A small alanine, flanked by an isoleucine and a lysine, sits on a helix of the target, a DUF4326 domain-containing protein. The binder facing it is a 68-residue miniprotein with two helices. All structures and outcomes here are computed predictions, untested by experiment.

Target: MKPDITVVNKHHKAVGEYIGRGSPLGNPIPINNEIGDTRTVVIAKYKVWLDQKIADEDPVVCNELNRLAHIVMQDKPLRLVCYCKPQACHGDVIRAVLLKALKDLK

Starting binder: MSIRFRLSAEELRRLLDILRAELRRVVERIDSGGNGGEDREEAESDAEFLLEVMDMLEEMLAEAEEEE

That alanine is the target's Ala44. Every change below is in the binder, and each mutant is made from the best design so far, compared with it, and kept only if it does better.

## Positions 11 and 48

Does E11Q+E48Q leave predicted binding better or worse? Better, and both changes carry forward. On helix 2, Glu48 only grazes target Thr40, whereas neutral Gln48 settles against it. Position 11, on helix 1, makes no lasting contact either way. The closer fit may explain the gain, though neither change is tested alone.

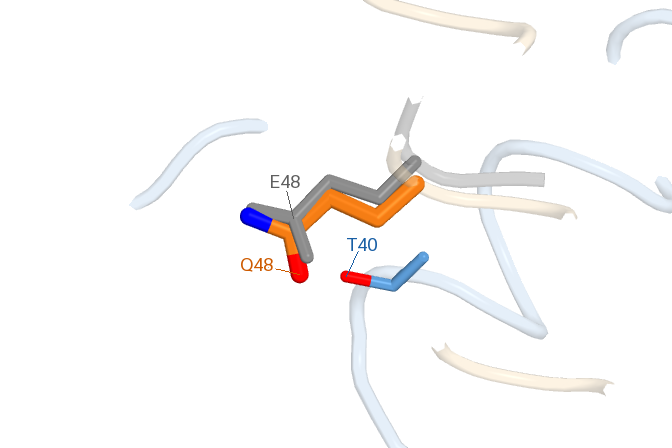
E48Q beside target Thr40, with the old side chain gray, the new one orange and target residues blue. These views use one predicted model apiece and draw its polar contacts as dashes; the discussion ignores those that don't recur across predictions.

## Positions 40 and 44

Is R40H+E44M a gain, a loss or no change? A large predicted loss, with no reliable placement on the target. Before, Arg40 on helix 2 hydrogen-bonds to the backbone of target Gly36 and pairs with Asp37, while the binder's Glu44 rests on target Val41. Either replacement could be responsible.

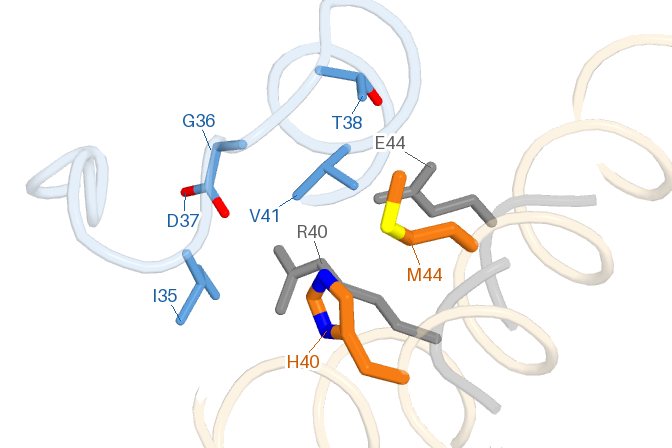
R40H+E44M near target Gly36, Asp37 and Val41.

## Position 27

What does V27M do to the interaction? It loosens the modelled interaction greatly, leaving the binder's position uncertain. Val27, on helix 1, nestles against target Ala44, Lys45 and Val48. A compact side chain probably suits that spot better than long, flexible methionine.

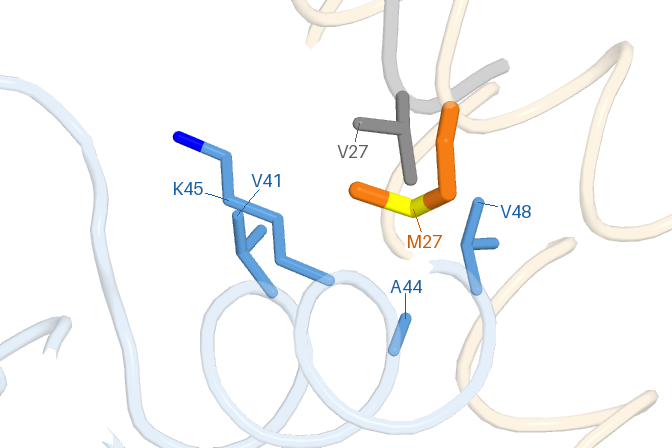
V27M among target Ala44, Lys45 and Val48.

## Position 51

What is the verdict on L51F? Very unfavourable: predicted binding falls and no convincing complex emerges. Leu51, on helix 2, covers target Ile43 and Ala44. Phenylalanine is also hydrophobic, so its bulky, flat ring may simply be the wrong shape.

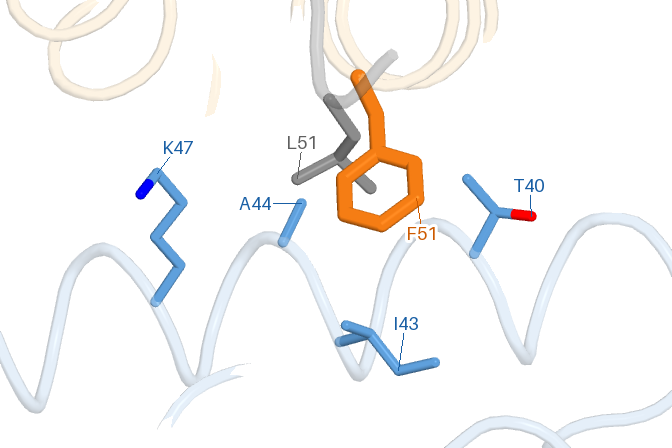
L51F facing target Ile43 and Ala44.

## Position 58

Is the binder expected to hold the target better or worse with E58V? Far better in the prediction, and the change is kept. Glu58 on helix 2 forms a salt bridge with target Lys47; Val58 instead lies against target Ala96 and Leu99. Covering this nonpolar patch seems worth more than the charge pair.

Elsewhere, binder Arg13 pairs with target Asp104, Glu59 pairs with target Arg95, and Leu61 meets target Lys103. The binder's Glu65 also loses its like-charge encounter with Asp104.

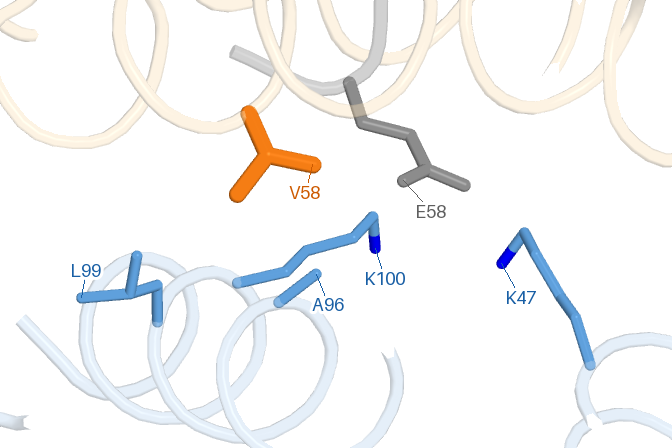
E58V with target Lys47, Ala96 and Leu99.

## Positions 27, 48, 64 and 66

Does V27M+Q48L+A64E+E66Y bring a gain or a loss? A predicted loss. Met27 this time keeps valine's partners, but binder Asp31 loses its salt bridge to target Lys45. Leu48 still touches target Thr40 but cannot hydrogen-bond to it as glutamine does.

In the binder's tail, Glu64 loses alanine's backbone hydrogen bond to target Lys103, and Tyr66 trades a salt bridge with that lysine for contact with target Met1, Lys2 and Pro3. The lost polar contacts may add up, but no single change can be blamed.

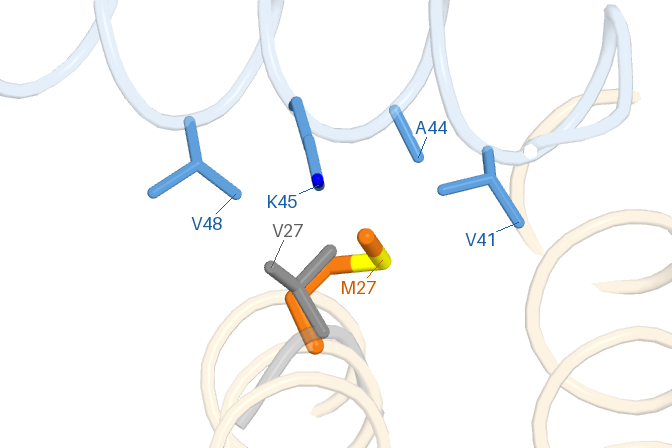
V27M, one of this mutant's changes, against target Ala44, Lys45 and Val48.

## Positions 17 and 65

How does D17A+E65V affect the interaction? It is predicted to hold about steady. Position 17 on helix 1 has no lasting target contact before or after, and position 65 in the tail only brushes target Lys103. Neither charge appears to contribute much.

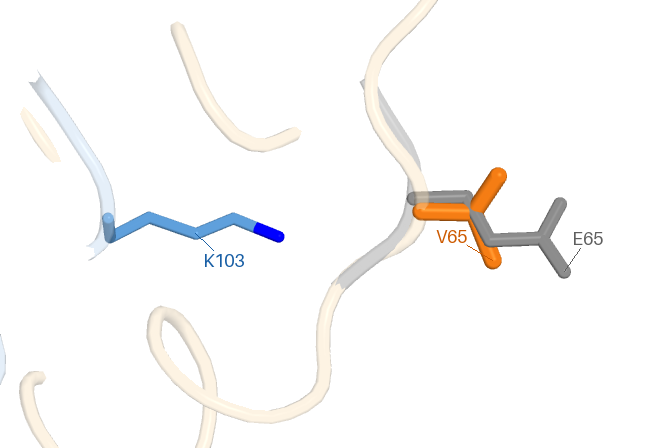
E65V near target Lys103.

## Positions 48 and 51

What verdict does Q48E+L51A earn? Strongly unfavourable for predicted binding, with no dependable binding position. Position 48 regains its charge where glutamine hydrogen-bonds to target Thr40, and alanine removes most of the side chain covering target Ile43 and Ala44. Together with L51F, this suggests leucine's size matters, although Q48E may share the blame.

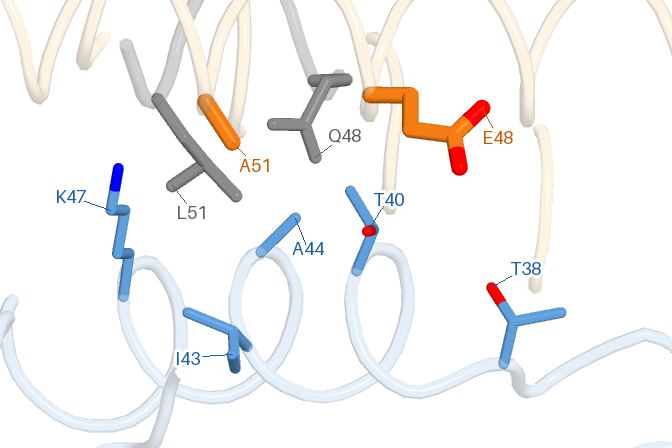
Q48E+L51A opposite target Thr40, Ile43 and Ala44.

## Positions 47 and 64

How does A47G+A64G compare with the best design so far? It binds worse, as modelled. The binder's Ala47 on helix 2 lightly touches target Thr40 and Ala44, and glycine grazes only Thr40. Gly64 keeps the backbone hydrogen bond to target Lys103. These small differences explain little; glycine's flexibility may destabilize the helix or tail.

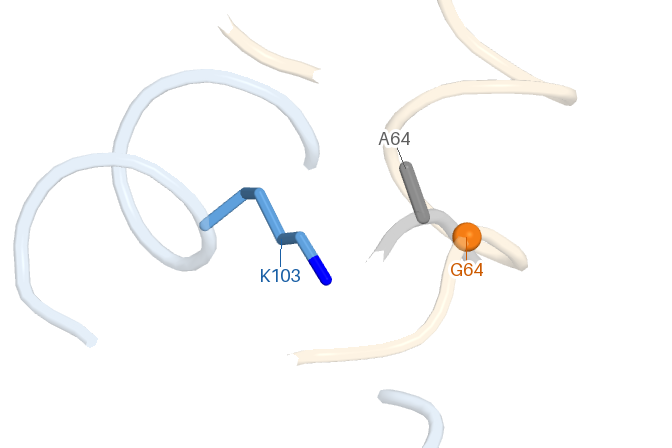
A64G beside target Lys103.

## Position 13

Gain, loss or no change from R13Q? A large computed loss. Arg13 on helix 1 forms a salt bridge with target Asp104. Gln13 hydrogen-bonds to Asp104 and to the backbone of target Lys100, but offers no charge. Binder Asp17 picks up a salt bridge to Lys100, while Glu66 lets go of target Lys103. The new contacts apparently cannot replace the original charge pairs.

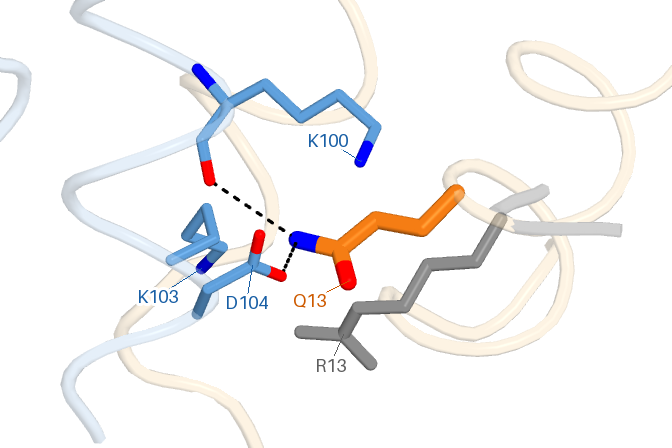
R13Q with target Lys100, Lys103 and Asp104.

## Positions 20 and 47

What happens to the interaction with R20W+A47Y? It is predicted to loosen sharply, and the binder finds no clear placement. Arg20 on helix 1 rests on and pairs with target Asp51, despite nearby Lys47 and Lys100. Tryptophan gives up that pairing, while tyrosine may crowd target Thr40 and Ala44. The two effects cannot be separated.

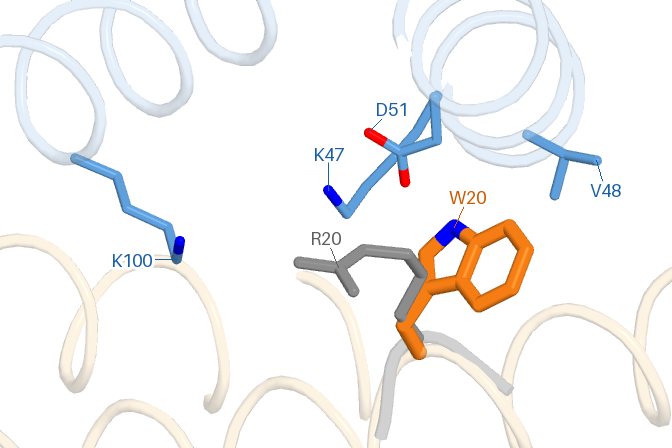
R20W, laid onto the earlier design's pose, near target Lys47, Asp51 and Lys100.

## Position 54

What is the verdict on M54Y? Neutral: predicted binding is about flat. On helix 2, either side chain lies against target Lys47, whose long carbon stem can support a chain or a ring. Binder Leu23 gains contact with target Ala44, while Arg20 loses its salt bridge to target Asp51 but also its like-charge encounter with Lys100. These shifts may cancel.

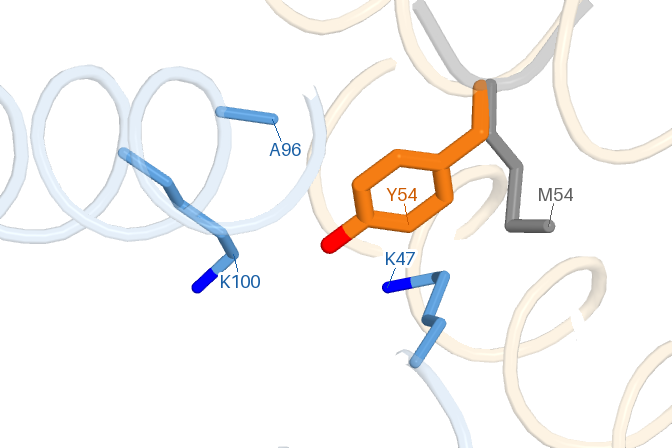
M54Y against target Lys47.

## Positions 16 and 66

Is the modelled hold on the target better or worse after L16K+E66D? Far worse, by prediction. Leu16 on helix 1 leans on target Lys100, and lysine puts a like charge there instead. The shorter Asp66 keeps the salt bridge to target Lys103 but loses the packing. Binder Arg13 also parts from target Asp104, and Val58 from target Ala96. Repulsion is a plausible cause, though it is not isolated.

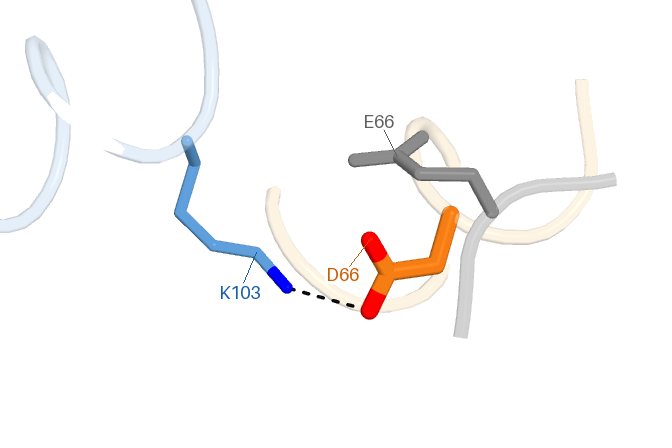
E66D beside target Lys103.

## Position 57

Is L57Y a gain or a loss? A large predicted loss, although neither side chain at this helix 2 position holds contact with the target. Other contacts rearrange: binder Leu23 shifts from target Val48 to Ala44, and target Lys103 loses its hydrogen bond with Ala64 and its packing with Glu66, meeting Glu65 instead. The ring may disturb how the binder's helices fit together.

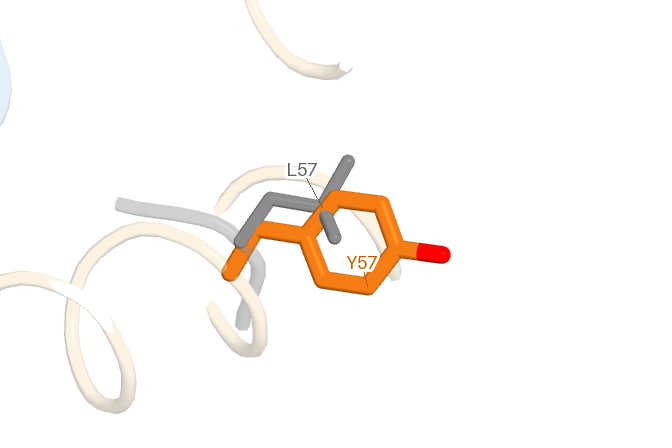
L57Y, with no target residue close enough to draw.

## Positions 40, 54, 62 and 68

What does R40A+M54Y+A62V+E68Q do to the interaction? It tightens the modelled interaction, and all four changes are kept. Val62 on helix 2 rests on target Leu99, where alanine only skims Lys103. Ala40 gives up the salt bridge to target Asp37, while binder Glu44 gains a hydrogen bond to target Thr38. Tyr54 stays on target Lys47, and position 68 remains out of contact.

M54Y is neutral alone, so added cover for Leu99 is an appealing but unproven explanation. Arg40 is evidently dispensable in this combination.

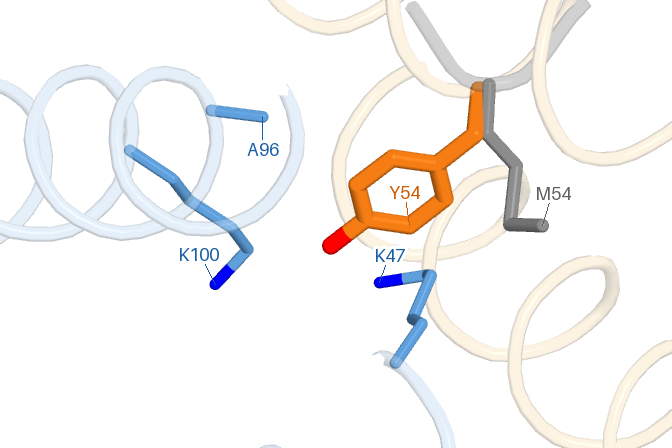
M54Y, one of this mutant's changes, against target Lys47.

## Position 64

How would you judge A64V? Neutral, with expected binding about level, so alanine stays. Both residues hydrogen-bond to target Lys103 through the backbone, which probably leaves the extra side-chain bulk little to add.

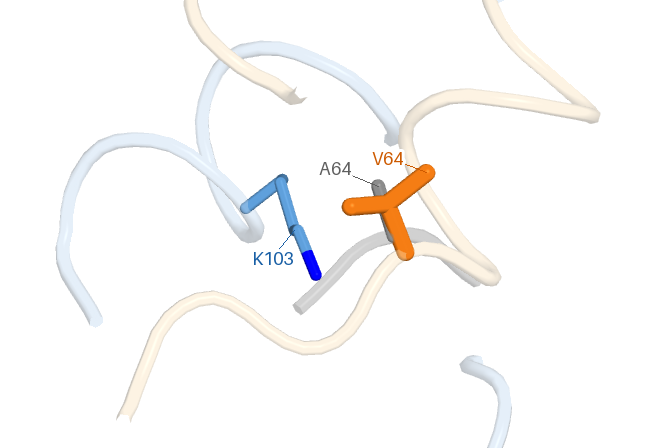
A64V next to target Lys103.

## What the target wants

The best design carries E11Q+R40A+E48Q+M54Y+E58V+A62V+E68Q and is predicted to bind far better than the start.

Final binder: MSIRFRLSAEQLRRLLDILRAELRRVVERIDSGGNGGEDAEEAESDAQFLLEVYDMLVEMLVEAEEEQ

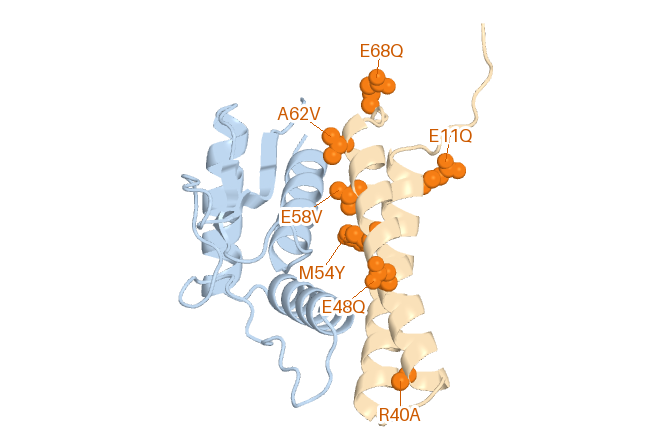
The final complex, with the target pale blue, the binder pale orange and side chains that differ from the start as orange spheres.

The predictions favor modestly sized hydrophobic side chains on two target patches. Binder Leu23, Val27 and Leu51 cover the area around target Ala44, and Val58 and Val62 cover target Ala96 and Leu99. Binder position 54 accepts methionine or tyrosine against target Lys47.

Around these patches, the predictions favor matched polar partners: binder Arg13 with target Asp104, Gln48 with target Thr40, and Glu66 with target Lys103. Only Arg13 is tested alone. Salt bridges are not all equal, since those from binder positions 40 and 58 can be given up.

The predictions disfavor methionine at binder position 27 and aromatic rings at 51 and 57. Less certainly, because the changes come in pairs, they also discourage lysine at 16, alanine at 51, and glycine or tyrosine at 47.